An asparagine flanked by a proline and a valine marks this site, a polar residue on a loop beside a largely hydrophobic surface. The target is a CheW-like domain-containing protein from Ammoniphilus, possibly a single domain of it, and the binder is a 126-residue nanobody.

Target sequence: MEQTQSVELDQELLKIVTFQVNDEEYGTNISLVNSIEKIMEITRVPNVSEYIVGVMNLRGNVIPIVDLRKRFGLPAKEFDDETRIIVLQLKEIEVGIVVDSCSSVVDINKGDIEPPPTVSGDVDTSFILGAVKIDRRLIILLDMEETIKNV

Starting nanobody: QVQLQESGGGLVAAGGSLRLSCAASGNISNIVVMGWYRQAPGKERELVASILTILLIEYADSVKGRFTISRDNAKNTVYLAMASLKPEDTAVYYCAAVKPRFDSSGNILRDPYIYWGQGTQVTVSS

In silico complex, binder last:
Amino acid sequence: MEQTQSVELDQELLKIVTFQVNDEEYGTNISLVNSIEKIMEITRVPNVSEYIVGVMNLRGNVIPIVDLRKRFGLPAKEFDDETRIIVLQLKEIEVGIVVDSCSSVVDINKGDIEPPPTVSGDVDTSFILGAVKIDRRLIILLDMEETIKNV
Amino acid sequence: QVQLQESGGGLVAAGGSLRLSCAASGNISNIVVMGWYRQAPGKERELVASILTILLIEYADSVKGRFTISRDNAKNTVYLAMASLKPEDTAVYYCAAVKPRFDSSGNILRDPYIYWGQGTQVTVSS
Repeated sequence: MEQTQSVELDQELLKIVTFQVNDEEYGTNISLVNSIEKIMEITRVPNVSEYIVGVMNLRGNVIPIVDLRKRFGLPAKEFDDETRIIVLQLKEIEVGIVVDSCSSVVDINKGDIEPPPTVSGDVDTSFILGAVKIDRRLIILLDMEETIKNV
Repeated sequence: QVQLQESGGGLVAAGGSLRLSCAASGNISNIVVMGWYRQAPGKERELVASILTILLIEYADSVKGRFTISRDNAKNTVYLAMASLKPEDTAVYYCAAVKPRFDSSGNILRDPYIYWGQGTQVTVSS
């Protein structure tokens, strides 16, 4: 009994924000998330990767917007009332990612992260940190920096 | 209005290197993308490289691994380091800058302003 409490105090916990893309649930560290927004006006940007939607003005800051469906090589989906932009802080830059919906905030133990399963589309394994099962949900953990950069 | 001034073009032997520069001046706030395009005689202008942020950089397939785009935000200057140059890289190279538009209420508009430099000639001899 006593040793279990000591070990649990040393365990590394992770709080993640979860979201849906093409009926699969993904997650990222909440520490990277500045805000979650509804779709707003976006200025188109010519001659960039097709997964870059454009830029938006968020409270005076002009932020690039990435469409995760397109980044993953998935079929396009028209934006609707459930569509969200998750605004991330990645080092010195802010970037928004368009997702089908946002689901929840959950706590996970890093020790429970397993190798990733097969996922849809062109999701490169370099984007994926692993997967975790919570309440019969499978959550695929993304490396957001690797997911967004286009080399 | 934004003014773009390219420099660094010239004549170079195949296999050689050049570094292009493009300085932006004027109303330069909120320039979100800077990039390089080129146009060879009889061809359409094509993207060479663009940079939105350090994580969001695009290259044409024909220049990947040979050209490197970079941006100095403090100087509002974009650079194109060109290595292993080939005769087919011969073209006029244009700098471009993309700036969002805003309405009178401060809302961002769908269509941006796009500004172009006058171009700089790069000639690669065989």

Numbering is sequential along each chain and follows no antibody scheme. All structures, and all gains, losses and ties in binding, are computed estimates rather than measurements.

The asparagine is target N47, which meets binder framework residues Y37 and L47. CDR1 rests against target V45, V55 and V62, CDR2 reaches from S49 across P64 and I93 to N150, and CDR3 follows E41, T43, R44 and P46. Each step mutates the incumbent, the best design so far, and is compared with it.

## Step 1: E58→S

Binder E58, in CDR2, hydrogen-bonds to target S49. With E58→S, predicted affinity falls relative to the incumbent. Serine bonds to the S49 backbone and touches target V48, but may be too small to cover this edge of the site. The starting design stays.

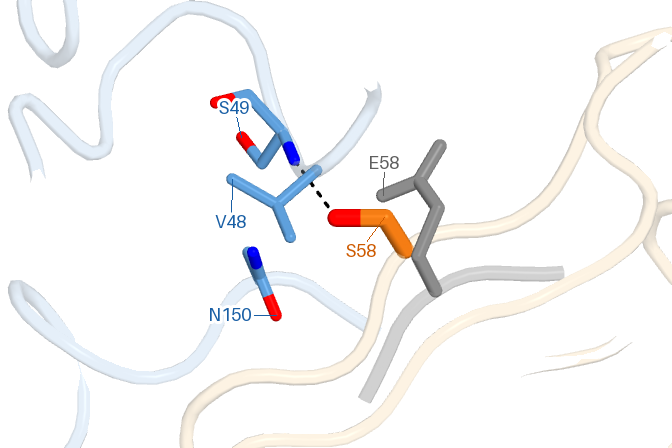
E58→S beside target V48, S49 and N150, with the old side chain gray, the new one orange and target residues blue. Only one of the repeated predictions is pictured each time, with dashes for its possible hydrogen bonds; the text goes by what most predictions agree on, which may be fewer bonds.

## Step 2: L109→P

Binder L109, in CDR3, makes a backbone hydrogen bond to target T43. The modelled interaction suffers with L109→P. Proline lies against target E41, I42 and T43, but the bond disappears, and binder I108 leaves target E41, T43 and M56. Proline lacks an amide hydrogen and restricts the backbone, which probably unsettles this segment.

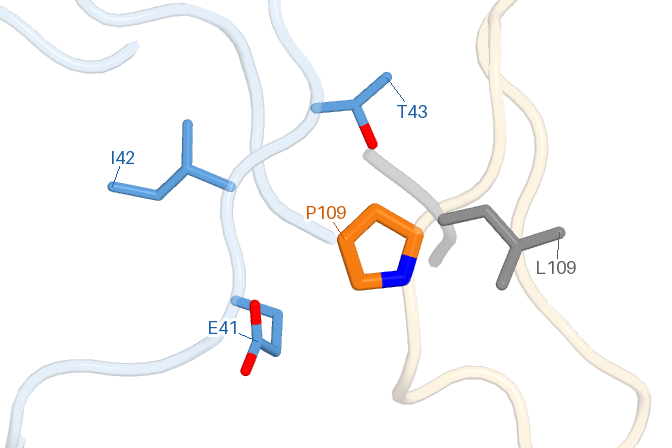
L109→P with target E41, I42 and T43.

## Step 3: I57→S and L109→N

Both binder residues hydrogen-bond through their backbones, I57 of CDR2 to target N150 and L109 to target T43. Swap in I57→S and L109→N, and the nanobody is predicted to be a far weaker binder. No reliable complex emerges. The hydrophobic side chains may help position their loops, though the two effects cannot be separated.

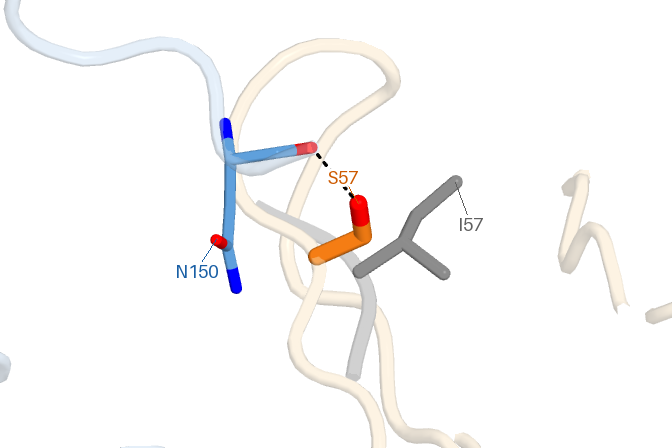
I57→S near target N150.

## Step 4: V32→L, I108→N and P112→W

Binder V32, in CDR1, touches target V55 and V62. In CDR3, I108 contacts target E41, T43, M56 and N57, and P112 rests on T43. The computed verdict on V32→L, I108→N and P112→W is a large loss. The variant's placement is too uncertain to interpret. Lost hydrophobic packing at 108 and crowding at 32 or 112 are all plausible.

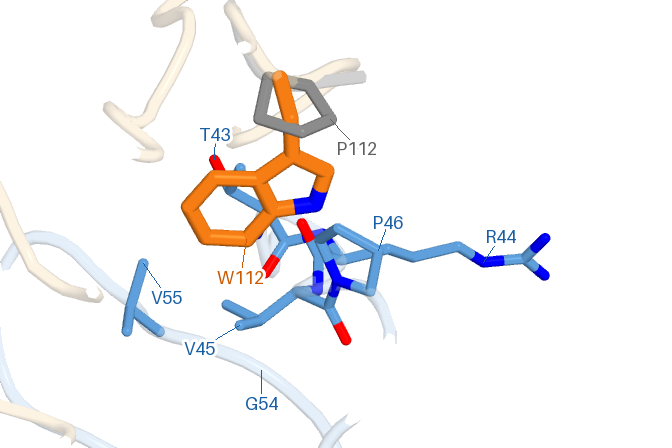
P112→W, with the variant laid onto the earlier design's pose, near target T43, R44, V45 and P46.

## Step 5: L52→M and E58→L

In CDR2, L52 touches target P64, while E58 bonds to target S49. Once L52→M and E58→L are made, the binder is expected to grip more tightly than the incumbent. Methionine reaches target V48 and I52 as well as P64, and leucine covers V48 and S49. Binder V33 also meets V48, and binder S50 bonds to the target N47 backbone. Better burial of the hydrophobic patch around V48 probably outweighs the lost glutamate bond. Both mutations are carried forward, with the credit shared.

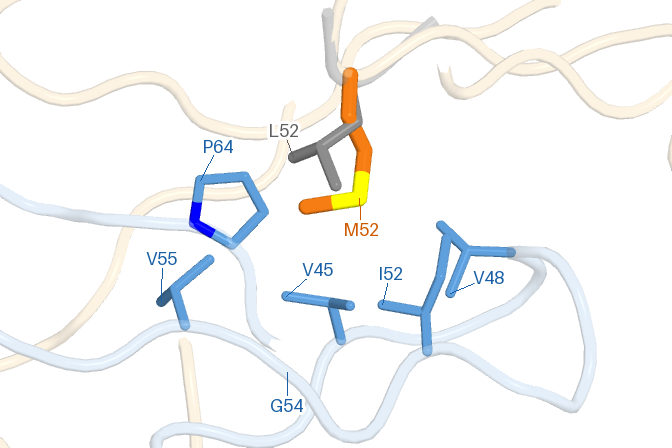
L52→M among target V45, V48, I52, V55 and P64.

## Step 6: T53→M, L58→Y and P112→H

Binder T53, in CDR2, touches target I93, L58 covers target V48 and S49, and P112 lies against target T43 and R44. Against the incumbent, the variant with T53→M, L58→Y and P112→H ranks far lower for predicted binding. M53 adds target P64, and H112 bonds to the R44 backbone. However, Y58 and binder M52 both lose V48, and CDR1 loses target V45 and V55. The larger side chains may together displace the binder from the hydrophobic surface.

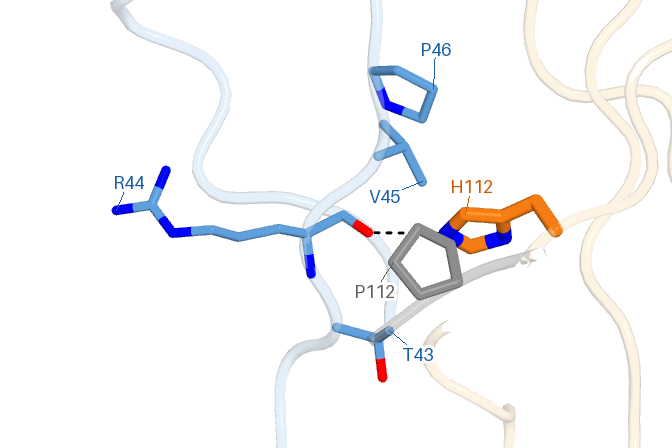
P112→H alongside target T43, R44, V45 and P46.

## Step 7: I54→E

Binder I54, in CDR2, only grazes target I93. For the I54→E variant, computed affinity rises. Glutamate makes the same marginal contact, so the contacts do not explain the gain. A charged group may simply suit a largely exposed position. E54 joins the incumbent.

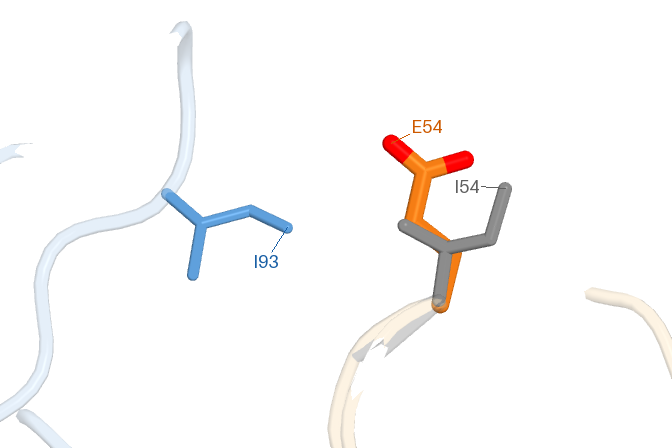
I54→E next to target I93.

## Step 8: M52→S and L109→F

Binder M52 lies among target V48, I52 and P64, and L109 holds its backbone bond to target T43. The predicted interaction suffers heavily with M52→S and L109→F, and no dependable binding orientation is found. Serine would leave the hydrophobic patch poorly filled, although phenylalanine could also disturb CDR3.

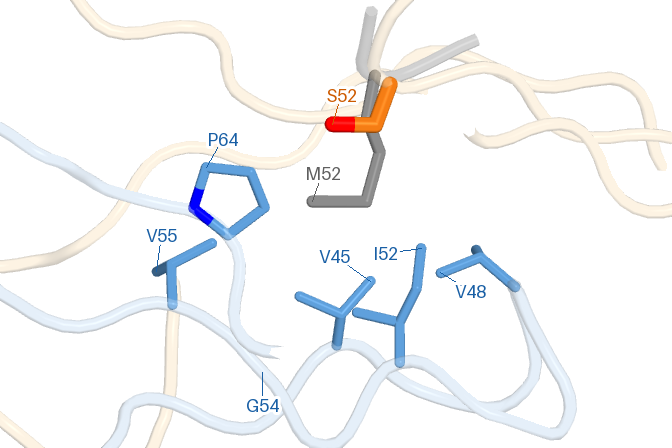
M52→S facing target V48, I52, V55 and P64.

## Step 9: M52→I, R101→Q and P112→V

Binder M52 contacts target V48, I52 and P64, R101 in CDR3 has no stable partner, and P112 touches target T43. Swap in M52→I, R101→Q and P112→V, and the nanobody is predicted to bind much like the incumbent. Isoleucine keeps methionine's partners, suggesting that another aliphatic residue can serve here. Q101 stays clear of the target, V112 skims target T43 through P46, and binder R110 loses its backbone bond to target R44. The incumbent is unchanged.

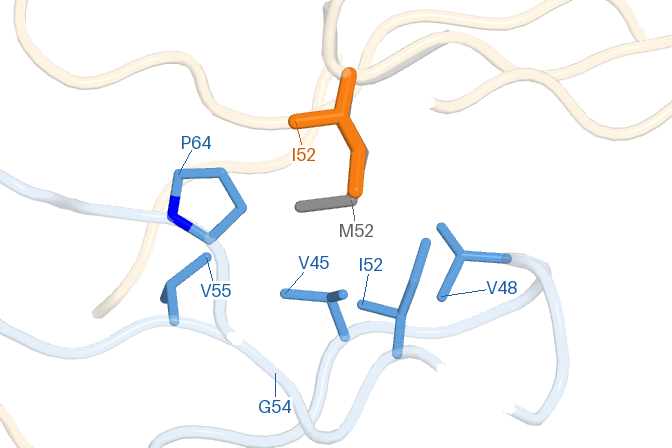
M52→I with target V48, I52, V55 and P64.

## Step 10: I28→V, I108→L and R110→K

Binder I28, in CDR1, makes no lasting contact, and I108 touches target E41, T43 and M56. R110, in CDR3, pairs its backbone with target R44, bringing like charges together. The computed verdict on I28→V, I108→L and R110→K is neutral. V28 remains uninvolved, L108 trades E41 for target V55 and N57, and K110 disengages. Binder L109 loses its bond to T43 while binder G106 gains one to N57, so the changes may cancel. None is kept.

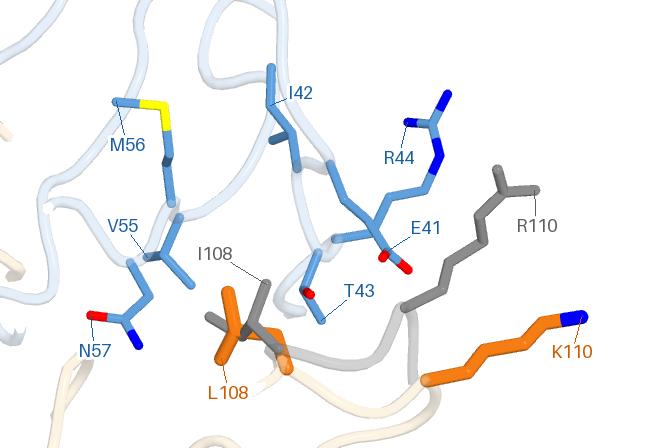
I108→L and R110→K near target E41, T43, R44, V55, M56 and N57.

## Step 11: S50→L, M52→Y and I57→F

In CDR2, S50 bonds to the target N47 backbone, M52 contacts target V48, I52 and P64, and I57 bonds to target N150. Once S50→L, M52→Y and I57→F are made, the binder is expected to grip far more loosely. L50 and F57 lose their bonds and merely brush the target, while Y52 trades V48 for target V45 and V55. Binder Y37 also loses its bond to N47, turning to the target P46 backbone. The combined bulk probably disrupts the fit around the asparagine.

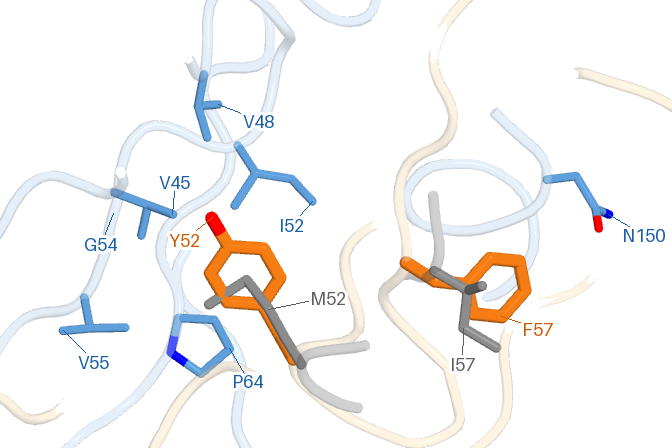
M52→Y and I57→F near target V45, V48, I52, V55, P64 and N150.

## Step 12: R101→Q, R110→P and P112→V

Binder R101 has no stable partner, R110 lies against the like-charged target R44 with a backbone bond, and P112 touches target T43. Against the incumbent, the variant with R101→Q, R110→P and P112→V ranks higher for predicted binding. Q101 stays free, and P110 and V112 make only light contact around T43. Binder G106 gains a bond to target N57, and I108 reaches target V55. Relief of repulsion and a stiffer loop may explain the gain. Comparison with step 9 points toward P110, but that variant also differed at 52, so the attribution is tentative. All three mutations are carried forward.

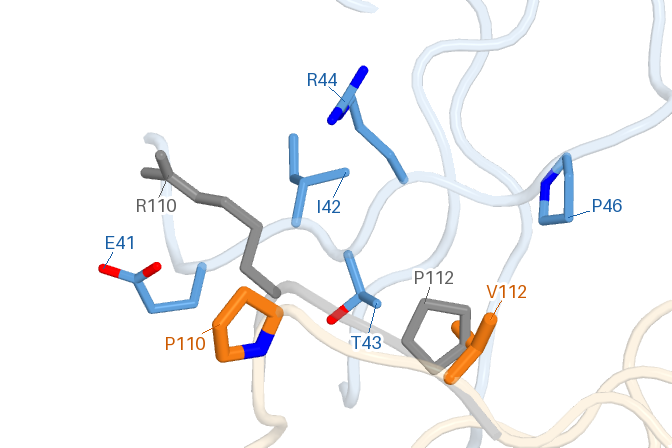
P112→V and R110→P beside target T43, R44 and P46.

## Step 13: L55→F and L58→F

Binder L55, in CDR2, nestles among target L90, I93, E145 and K149 and pairs its backbone with N150. L58 covers target V48 and S49. With L55→F and L58→F, predicted affinity falls. F55 keeps the backbone bond and adds target K91 and I148 while losing K149, and F58 comes off V48. As in step 6, a ring at 58 seems to fit less well than leucine, though F55 may share the cost.

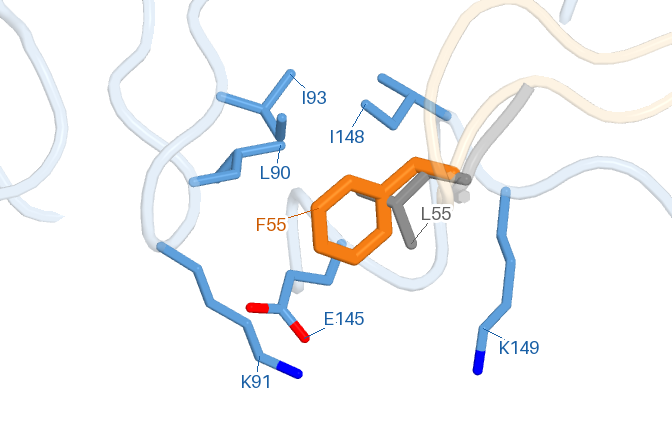
L55→F among target L90, K91, I93, E145, I148 and K149.

## Step 14: V32→I and L55→F

Binder V32 touches target V55 and V62, and L55 sits by target L90, I93, E145 and K149, bonded to N150. The modelled interaction suffers with V32→I and L55→F. I32 adds target V45, F55 adds target K91 and I148, and binder E54 forms a salt bridge with K91, but the N150 bond from position 55 is lost. Both F55 variants fare worse, suggesting that the ring is too bulky, although it is never tested alone.

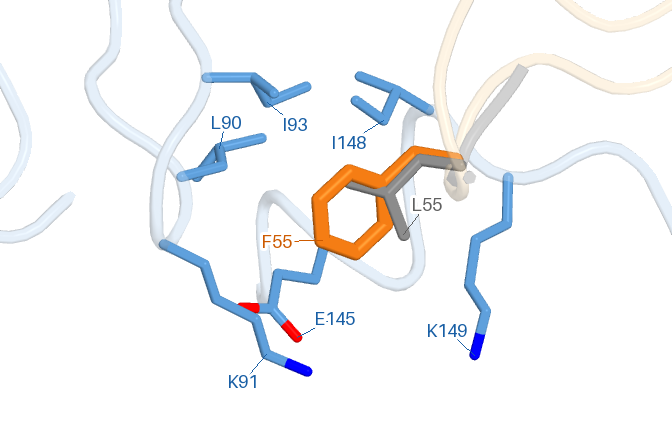
L55→F with target L90, K91, I93, E145, I148 and K149.

## Step 15: G106→S

Binder G106, in CDR3, makes a backbone hydrogen bond to target N57. Swap in G106→S, and predicted binding stays about level. Serine preserves the bond and adds no contact, so its side chain probably contributes little. Glycine is retained.

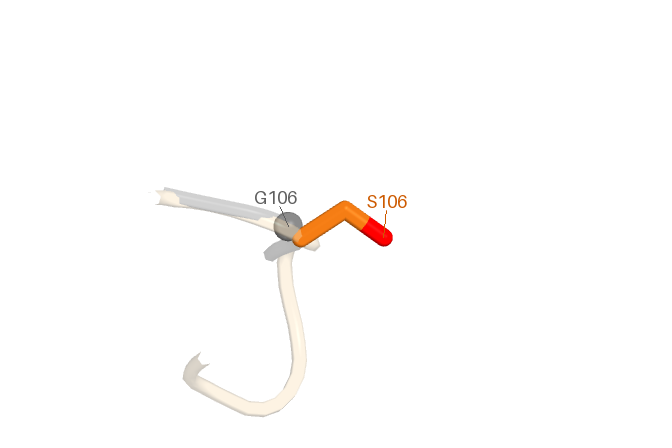
G106→S, with no target residue close enough to be drawn.

## Step 16: P100→E

Binder P100, in CDR3, lightly touches target V55 and V62. The computed verdict on P100→E is a large loss. Glutamate lies against target T43 and V55, while binder I108 exchanges target E41 for N57. The mutation probably both removes a restraint on the loop and places an unpaired charge on a hydrophobic surface.

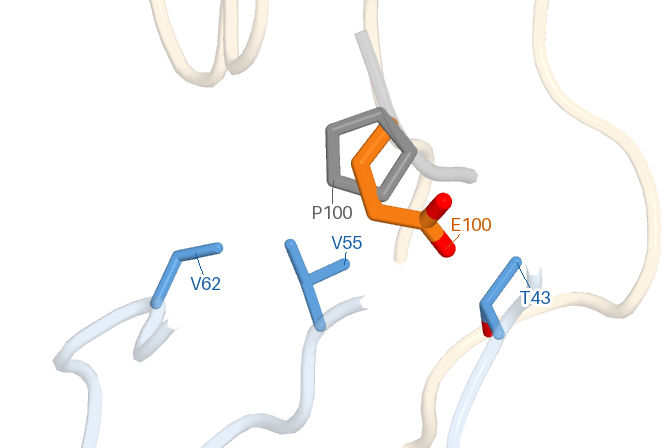
P100→E near target T43, V55 and V62.

## The final design and what the predictions favor

The best design is that of step 12, carrying L52→M, I54→E, E58→L, R101→Q, R110→P and P112→V. It is predicted to bind far better than the starting nanobody, with a confidently modelled interface.

Final nanobody: QVQLQESGGGLVAAGGSLRLSCAASGNISNIVVMGWYRQAPGKERELVASIMTELLILYADSVKGRFTISRDNAKNTVYLAMASLKPEDTAVYYCAAVKPQFDSSGNILPDVYIYWGQGTQVTVSS

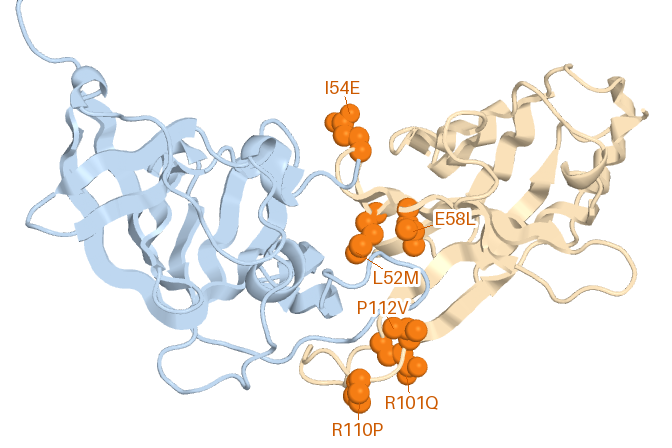
The whole final complex, with the target pale blue, the binder pale orange and side chains that differ from the start as orange spheres.

The predictions favor medium-sized aliphatic side chains over the target's hydrophobic surface. Binder M52, or possibly isoleucine, and L58 cover the patch around target V48. Binder L55 and L56 meet target L90, I93, P64 and I148, while V32 and I108 flank target V55. Polar anchors complete the interface: binder Y37 and a small S50 at target N47, the backbones of 55 and 57 at N150, of 106 at N57, and of L109 at T43.

At the margins, the models prefer glutamate at binder position 54 and, less certainly, an uncharged proline at 110 near target R44. They argue against glutamate in place of P100, proline at 109 and serine at 58. Variants with aromatic rings at 52, 55, 57 or 58 also fare worse, though always alongside other mutations. Added contacts alone do not promise better predicted binding, and side chains that fill the site while preserving its anchors are the safer choice.